# Antibody design at a charged helix of a DUF4387 protein

An arginine on a short helix marked the middle of this site, with a glutamate one turn away and loops on either side. The target was a DUF4387 domain-containing protein from Bacillota, possibly a single domain of it, and the binder was an antibody Fv. All structures and binding changes were computed, and none was confirmed by measurement.

Target: MAETKNIRELVDVIRSKNAGPYEITFDFIFKSFDIYEKVKASKVINERLIAELYDIAIEDVISVINYDQAKAIKATIVRPRSSGAVGETDVYGAQQHAPLLSIEVPWERSKYEED

Starting Fv: VH: EVQLVQSGAEVKKPGASVKVSCKASGYTFTSYAIYWVRQAPGQGLEWIGEIFTRSGRTNFNEKFKSRATLTVDTSTSTAYLELSSLRSEDTAVYYCARIVVLGYWGQGTLVTVSS VL: DIQMTQSPSSLSASVGDRVTITCKASQNINTDLAWFQQKPGKAPKGLIYSANILQSGVPSRFSGSGSGTDFTLTISSLQPEDFATYYCQQYNSDPLTFGQGTKVEIK

Backbone model:
Amino acid sequence: MAETKNIRELVDVIRSKNAGPYEITFDFIFKSFDIYEKVKASKVINERLIAELYDIAIEDVISVINYDQAKAIKATIVRPRSSGAVGETDVYGAQQHAPLLSIEVPWERSKYEED
Amino acid sequence: EVQLVQSGAEVKKPGASVKVSCKASGYTFTSYAIYWVRQAPGQGLEWIGEIFTRSGRTNFNEKFKSRATLTVDTSTSTAYLELSSLRSEDTAVYYCARIVVLGYWGQGTLVTVSS
Amino acid sequence: DIQMTQSPSSLSASVGDRVTITCKASQNINTDLAWFQQKPGKAPKGLIYSANILQSGVPSRFSGSGSGTDFTLTISSLQPEDFATYYCQQYNSDPLTFGQGTKVEIK
Repeated sequence: MAETKNIRELVDVIRSKNAGPYEITFDFIFKSFDIYEKVKASKVINERLIAELYDIAIEDVISVINYDQAKAIKATIVRPRSSGAVGETDVYGAQQHAPLLSIEVPWERSKYEED
Repeated sequence: EVQLVQSGAEVKKPGASVKVSCKASGYTFTSYAIYWVRQAPGQGLEWIGEIFTRSGRTNFNEKFKSRATLTVDTSTSTAYLELSSLRSEDTAVYYCARIVVLGYWGQGTLVTVSS
Repeated sequence: DIQMTQSPSSLSASVGDRVTITCKASQNINTDLAWFQQKPGKAPKGLIYSANILQSGVPSRFSGSGSGTDFTLTISSLQPEDFATYYCQQYNSDPLTFGQGTKVEIK
């Protein structure tokens, strides 16, 4: 009945960058405006989901913001410190956005889309 | 499809412990927290705690923190709730759930505590 | 802790009626509110998240509205299968808290 698509099918890229010494941002850049609007409207990318994916307190999710003109959603979190070597790996190592790759978005498939 | 299947009903005496299992299927187990909620007869829903399935880190309602233990076995995609020092007030149906965004609930496990 | 208060605690209605249930939070929870349906002897079933977004497979007669502290679940045309208890639940802050429930009885 209900169907989902994995976030990787919907984005051109998910990228991360430091937003200061204690913050990381993640940008979801969607393939089209139509896709962006559906993902935005679903509100699947929200503070509590981000907290679960990164194993952090919900208070450590600083923001989740939509940027309509860029077809983007930006999530900002307090940098997880549990594996906190200076300048090196945390739990998620070299691919800070890896947990986000498991996101499933509620999705209605068209008959004309490939299965 | 997402399913959470719980262990069967239990009858316990005051002072005993109970361990309820919750086997997940239909999604990436380590991507989502498992929440434990209970419902006493004729009462509403009460949150016990959550476990981050990737790390095993837990977050509890203070009411239960001293008596509840949450664990996971990622090789079997199974979460466990153990509640110790049982009292008659602990008689309830215990649910596991994946709540964030799309709510999926186990079928419930009746735990009866009687002398 | 954020306290969630539902009104009414119970109601009786006929098939086809418009039913409205309210939920008030003790502090601002933005739109971090979910609605669940529970039928006797069954586990809760998710209906709505983020105050107004229907979960997949939920009939369109269900709708939600509100933000901040005041929220509403509406059933536009009550059906026999809608006999149940309805709960709101906030997920803005820990601990997660639920409303006390609203029992909907079909006349």

Numbering is sequential along each chain. Antibody residues carry VH or VL, and all others belong to the target. Each candidate was built on, and compared with, the running best, initially the starting Fv.

## The CDR3 loops and CDR-H2

The first candidate changed VH Val101 to Trp and VL Asp94 to Tyr. The valine, in CDR-H3, had rested against Val44, while the aspartate, in CDR-L3, had formed a salt bridge with Arg48. My read on the prediction was a large loss in affinity. No reliable complex emerged. Tryptophan may have been too bulky, and tyrosine could not supply the missing charge.

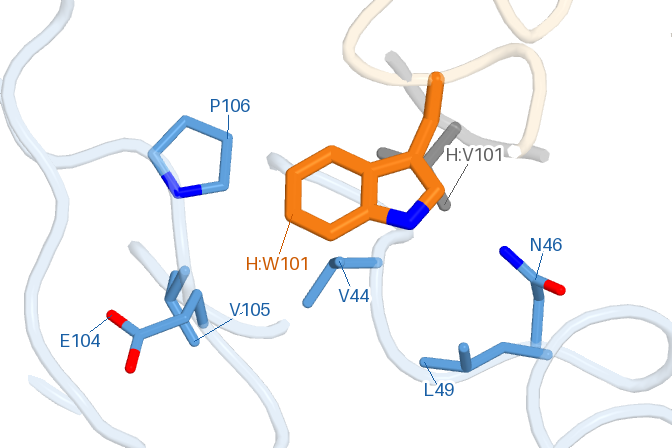
VH Val101 to Trp near Val44, Asn46 and Pro106, with the old side chain gray, the new one orange and target residues blue. These views use one predicted model apiece and draw its polar contacts as dashes; only those that persist from model to model count as bonds in the text.

The next combined VH Arg54 to Glu, VH Val101 to Ile, VL Asn92 to Ile and VL Asp94 to Asn. VH Arg54, in CDR-H2, had hydrogen-bonded to the Leu53 backbone, and VL Asn92 had grazed Arg48 and Ile58; the other two had met Val44 and Arg48. The set amounted to a severe downgrade in predicted binding, with no dependable pose. Glutamate cannot donate a hydrogen bond, and asparagine keeps aspartate's shape without its charge, so either could have contributed.

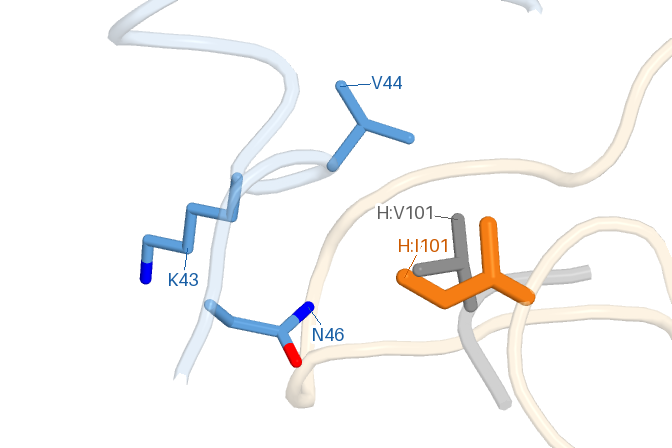
VH Val101 to Ile beside Lys43, Val44 and Asn46.

Another made VH Arg54 to Gln, VH Arg57 to Ser, VL Ser56 to Asp and VL Leu96 to His. The arginines had bonded to the Leu53 backbone and to Asp55, respectively. VL Ser56 had touched Ala2, and VL Leu96 had brushed Arg48. The computed verdict was sharply reduced binding. Placement was uncertain, but removing both positive charges near Asp55 was a plausible cause.

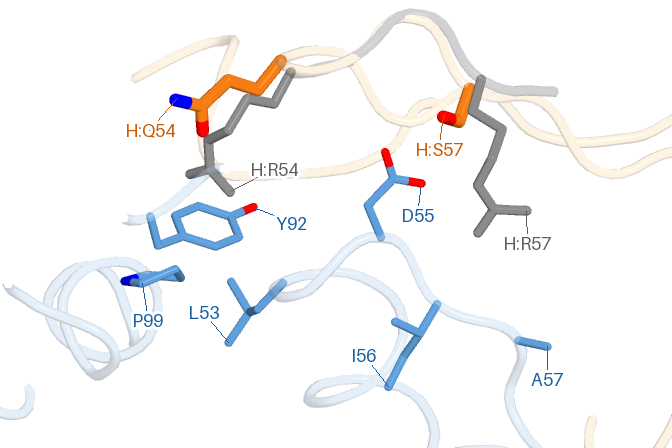
VH Arg54 to Gln and VH Arg57 to Ser, overlaid on the earlier pose near Leu53 and Asp55.

VH Ser31 to Ile came with VH Arg54 to Trp. The serine, in CDR-H1, had hydrogen-bonded to Ser102, and the arginine to Leu53. Once these mutations were made, the modelled interaction was badly undermined and no pose was convincing. Greasy side chains were perhaps poor substitutes at two polar contacts.

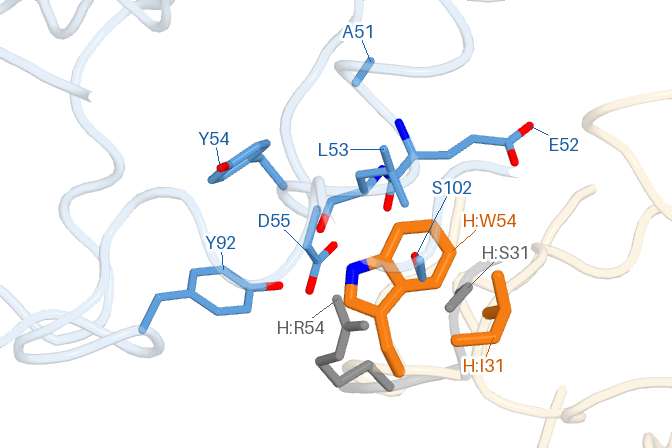
VH Ser31 to Ile and VH Arg54 to Trp, overlaid on the earlier pose near Leu53, Asp55 and Ser102.

VH Arg54 to Lys was joined by VL Tyr49 to Thr, VL Asn92 to Leu and VL Asp94 to Tyr. Besides the Leu53 and Arg48 contacts, this involved a framework tyrosine that had lain against Ser42 and bonded to its backbone. I read the result as a probable steep drop in predicted affinity. The Fv found no clear position. Lysine kept the charge, but threonine was probably too short to reach Ser42, and the Arg48 partner was gone.

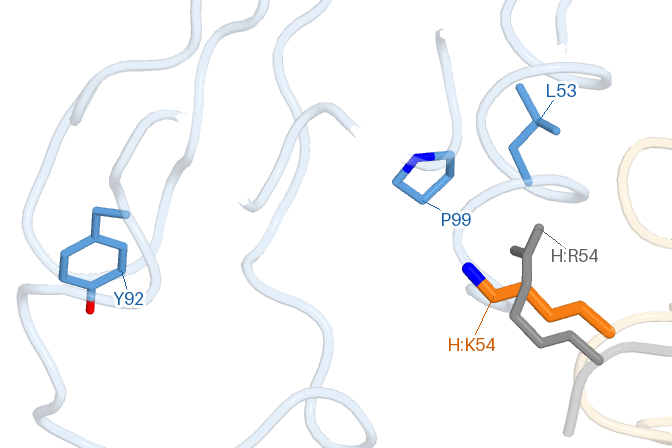
VH Arg54 to Lys near Leu53, Tyr92 and Pro99.

VH Arg54 to Asp and VL Leu96 to Tyr replaced the donor to Leu53 and a light touch on Arg48. This pair was a major downgrade to expected binding, leaving the complex unresolved. The new acid may have been repelled by nearby Asp55, or the ring may have crowded Arg48.

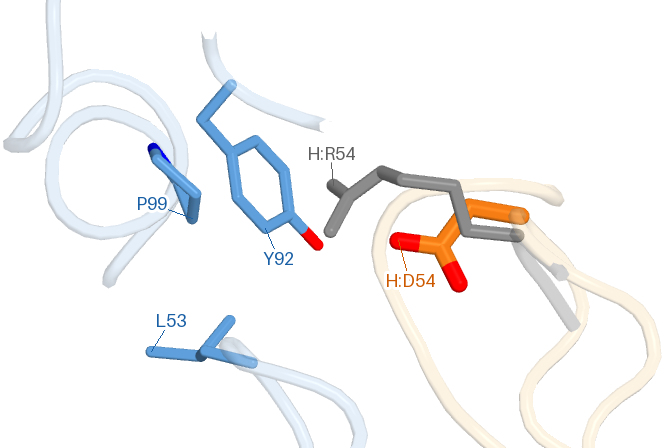
VH Arg54 to Asp, overlaid on the earlier pose near Leu53, Tyr92 and Pro99.

VH Ile99 to Asp and VH Gly103 to Ala altered CDR-H3 residues that had made no lasting target contact. The verdict was much weaker predicted binding, without a trustworthy pose. Direct contacts did not explain it; an altered loop shape or an extra acid near Glu52 were possibilities.

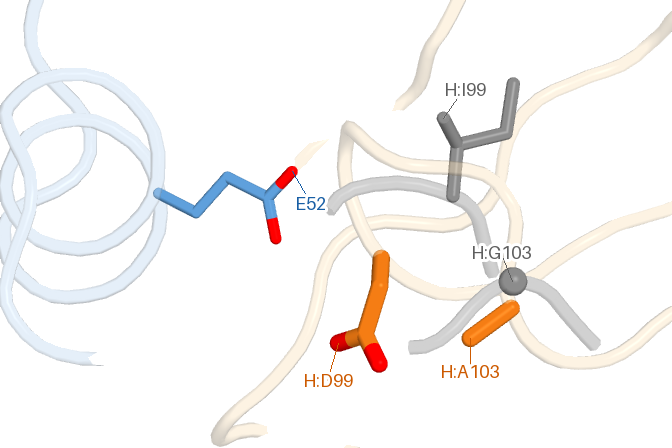
VH Ile99 to Asp and VH Gly103 to Ala, overlaid on the earlier pose near Glu52.

## The rim of the site and the Asp55 loop

The following candidate made VH Leu102 to Ile and VL Asn30 to Lys. The leucine had leaned on Pro106, whereas the CDR-L1 asparagine had no regular partner. With both mutations made, the predicted interaction was strengthened, and this became the running best. The isoleucine lost steady contact with the target, and the lysine just reached Glu47. Charge attraction may have helped, though so faint a contact hardly explained the gain.

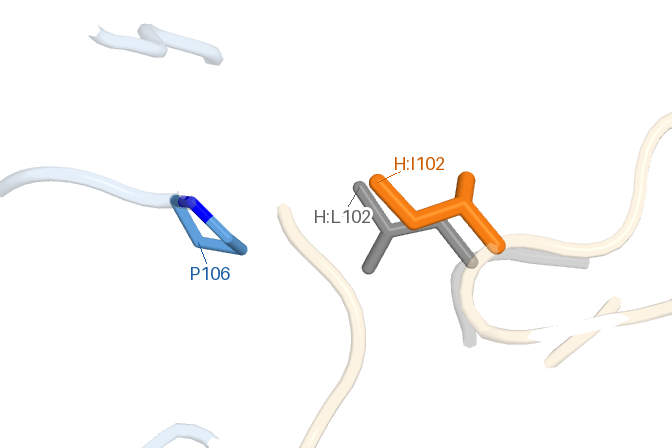
VH Leu102 to Ile near Pro106.

VH Ser55 to Thr accompanied VL Tyr91 to Asn. The serine had hydrogen-bonded to Asp55; the tyrosine had packed against Arg48 and bonded to it through its own backbone. My read was a loss in predicted affinity, and neither mutation was kept. Threonine retained the Asp55 bond and added packing, while asparagine still touched Arg48 but lost the backbone bond. Arg48 gained a hydrogen bond with VH Tyr35 and a salt bridge with VH Glu50, and VL Ser56 left Ala2. The arginine may have settled less favorably, despite its new partners.

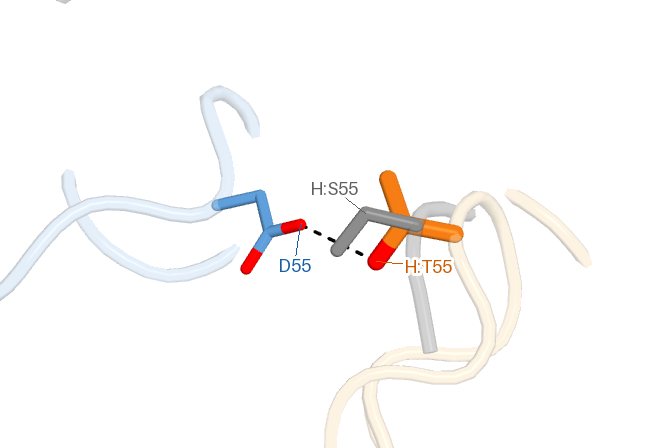
VH Ser55 to Thr beside Asp55.

## The helix face and the Ser42 edge

One candidate carried VH Tyr32 to Leu, VH Ala33 to Tyr, VH Arg54 to Phe and VL Asp94 to Val. VH Tyr32 had covered Leu49, and VH Ala33 had sat against Glu52, bonding through its backbone. The other two had held Leu53 and Arg48. Together they were a heavy downgrade to modelled binding. No stable placement appeared; a ring probably lacked room where alanine had been, and two polar contacts were removed as well.

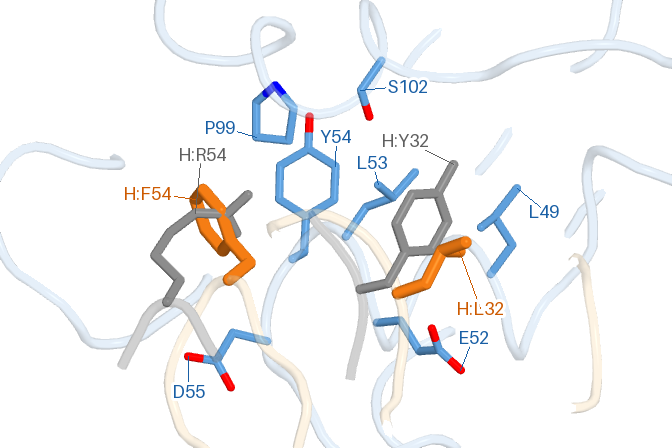
VH Arg54 to Phe and VH Tyr32 to Leu, overlaid on the earlier pose near Leu49, Glu52 and Leu53.

Next came VH Tyr35 to Arg, VH Arg57 to Lys, VH Val101 to Gln and VL Asp94 to Tyr. The original residues had, in order, hydrogen-bonded to Glu52, paired with Asp55, skimmed Val44 and Asn46, and paired with Arg48. The predicted verdict was greatly reduced binding, with no credible complex. An arginine might suit Glu52, but it could also have repelled Arg48, which had just lost its acidic partner.

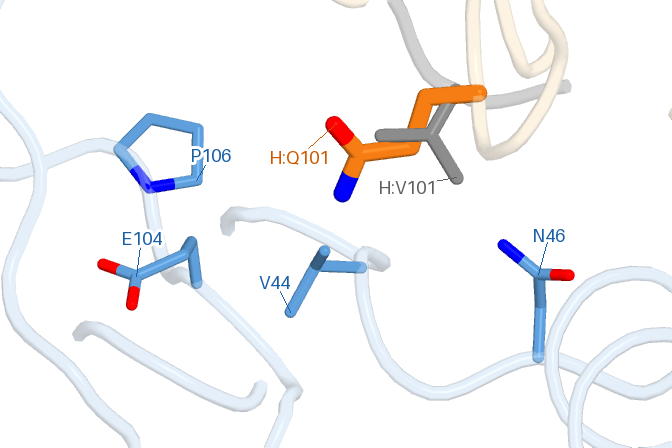
VH Val101 to Gln, overlaid on the earlier pose near Val44, Asn46 and Pro106.

A light-chain candidate made VL Tyr49 to Val, VL Ser50 to Ala, VL Ser56 to Thr and VL Asp94 to Glu. These positions had contacted the Ser42 backbone, Lys43, Ala2 and Arg48, respectively. After the changes, the computed interaction was seriously undermined and the pose indeterminate. Valine could not reproduce the tyrosine's hydrogen bond. Glutamate preserved the charge, though its extra length may have mattered.

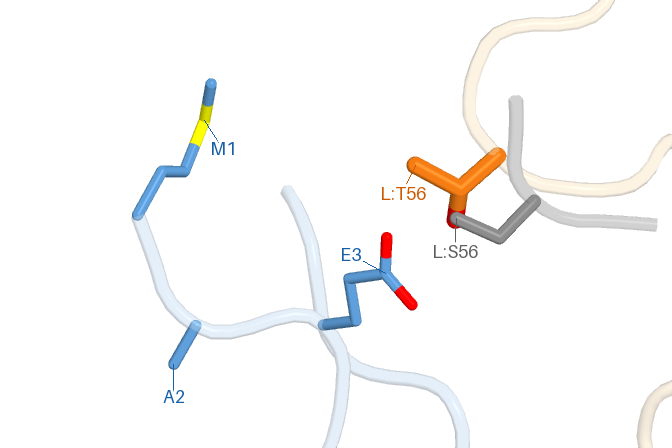
VL Ser56 to Thr near Met1, Ala2 and Glu3.

VH Tyr32 to Met and VL Asp94 to Tyr replaced the ring over Leu49 and the salt bridge to Arg48. I read this as a large fall in expected affinity. The complex was again poorly defined. Flexible methionine may have packed less well, but the lost charge could have been enough.

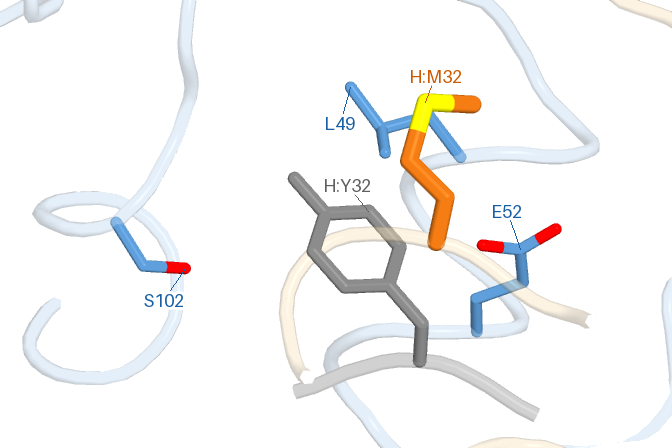
VH Tyr32 to Met near Leu49, Glu52 and Ser102.

VL Tyr49 to Trp and VL Asp94 to Leu changed the partners of the Ser42 backbone and Arg48. This counted as a steep downgrade in predicted binding, with no reliable structure. Tryptophan stayed aromatic but lacked the hydroxyl, and leucine offered Arg48 no charge; either might have been responsible.

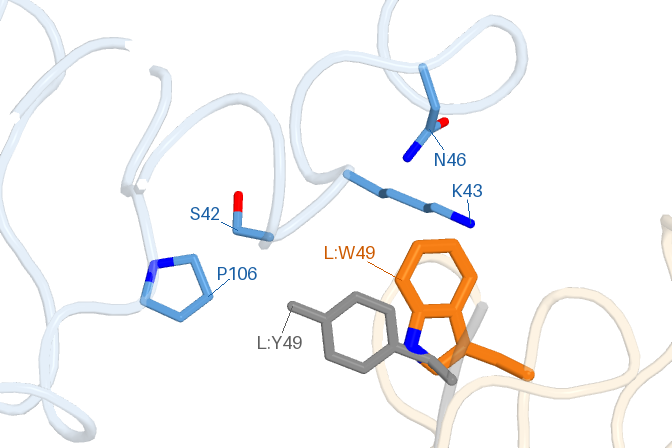
VL Tyr49 to Trp near Ser42, Lys43 and Asn46.

## Around Glu52, Lys43 and Asp55

VH Ala33 to Ser came with VH Val100 to Thr. The alanine had contacted Glu52, and the valine had nestled among Arg48, Leu49 and Glu52. The verdict was improved predicted binding, and both mutations entered the running best. Serine kept the backbone bond to Glu52. Threonine, shaped much like valine, kept the packing and added a hydrogen bond to Glu52. Satisfying that carboxylate without extra bulk probably helped, even though VH Glu50 now lay close to its like charge.

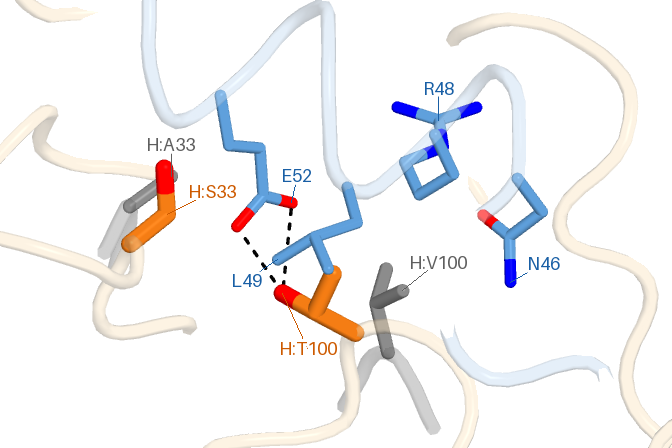
VH Val100 to Thr and VH Ala33 to Ser near Arg48, Leu49 and Glu52.

A further candidate combined VH Ile99 to Leu, VL Thr31 to Asp, VL Ile53 to Val and VL Tyr91 to Asp. VH Ile99 had made no steady contact, VL Thr31 had grazed Lys43, VL Ile53 had covered Ser42 and Lys43, and VL Tyr91 had held Arg48. Once these were made, the modelled interaction was strengthened, and all four were carried forward.

VL Asp31 formed a salt bridge with Lys43, which also gained hydrogen bonds from VL Asn52 and the VL Ser50 backbone. VL Val53 packed against Lys43 alone, and VH Leu99 stayed off the target. VL Asp91 gave up packing but, unlike the earlier asparagine, kept the backbone bond to Arg48. The VH Arg54 bond to Leu53, which had lapsed, returned. Acids near two basic residues offered a likely explanation, though no mutation was isolated.

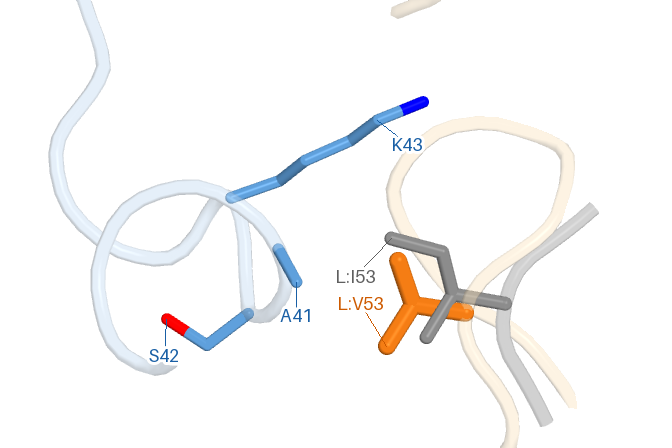
VL Ile53 to Val beside Ala41, Ser42 and Lys43.

VH Tyr35 to Ser and VH Arg57 to Tyr replaced a hydrogen bond and packing at Glu52, and a salt bridge and backbone bond at Asp55. My read was a large predicted loss in affinity, so the running best stood. No pose was dependable. Serine was probably too short for Glu52, and tyrosine could not balance the charge of Asp55.

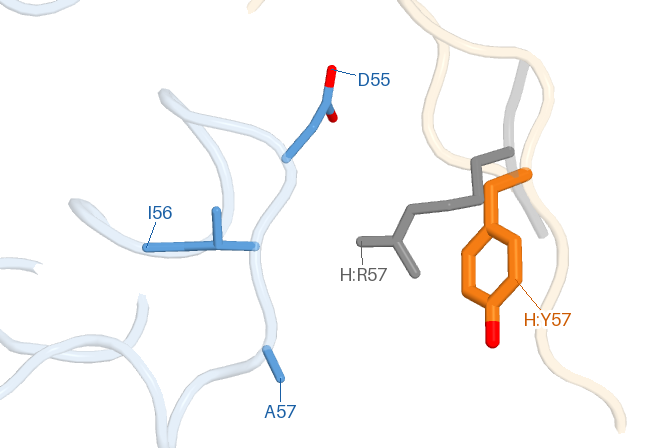
VH Arg57 to Tyr near Asp55, Ile56 and Ala57.

## What the target wanted

The best design overall carried VH Ser33, Leu99, Thr100 and Ile102, with VL Lys30, Asp31, Val53 and Asp91. Its predicted binding was far better than the start's, with moderate confidence in the interface.

Final Fv: VH: EVQLVQSGAEVKKPGASVKVSCKASGYTFTSYSIYWVRQAPGQGLEWIGEIFTRSGRTNFNEKFKSRATLTVDTSTSTAYLELSSLRSEDTAVYYCARLTVIGYWGQGTLVTVSS VL: DIQMTQSPSSLSASVGDRVTITCKASQNIKDDLAWFQQKPGKAPKGLIYSANVLQSGVPSRFSGSGSGTDFTLTISSLQPEDFATYYCQQDNSDPLTFGQGTKVEIK

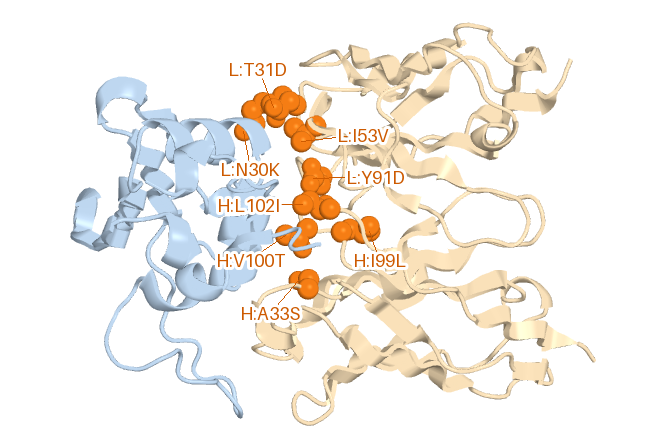
The final complex, with the target pale blue, the Fv pale orange and side chains that differ from the start as orange spheres.

The predictions favored matching the site's charges: VL Asp94 against Arg48, VH Arg57 against Asp55, VL Asp31 against Lys43, and VL Lys30 against Glu47, with which it formed a salt bridge in the final model. Glu52 was best served by hydrogen-bond donors, namely VH Tyr35, VH Thr100 and the backbone of a small residue at VH position 33. VH Arg54 and VL Tyr49 reached the target's backbone at Leu53 and Ser42, while VH Ser31 and VH Ser55 bonded to Ser102 and Asp55. Packing came from aromatic VH Tyr32 and VH Phe52 on Leu49 and around Glu52, and from compact VH Val101 on Val44.

The predictions argued against adding bulk at close contacts, putting an acid at VH position 99, or replacing the charged and hydrogen-bonding anchors. Every candidate that altered VH Arg54, VH Arg57, VH Tyr35, VL Tyr49 or VL Asp94 fared far worse, although each also carried other mutations, so the individual costs remained uncertain. Two like-charge approaches were left unaddressed, VH Glu50 near Glu52 and VL Asp32 near Glu47, and neither antibody residue had been varied.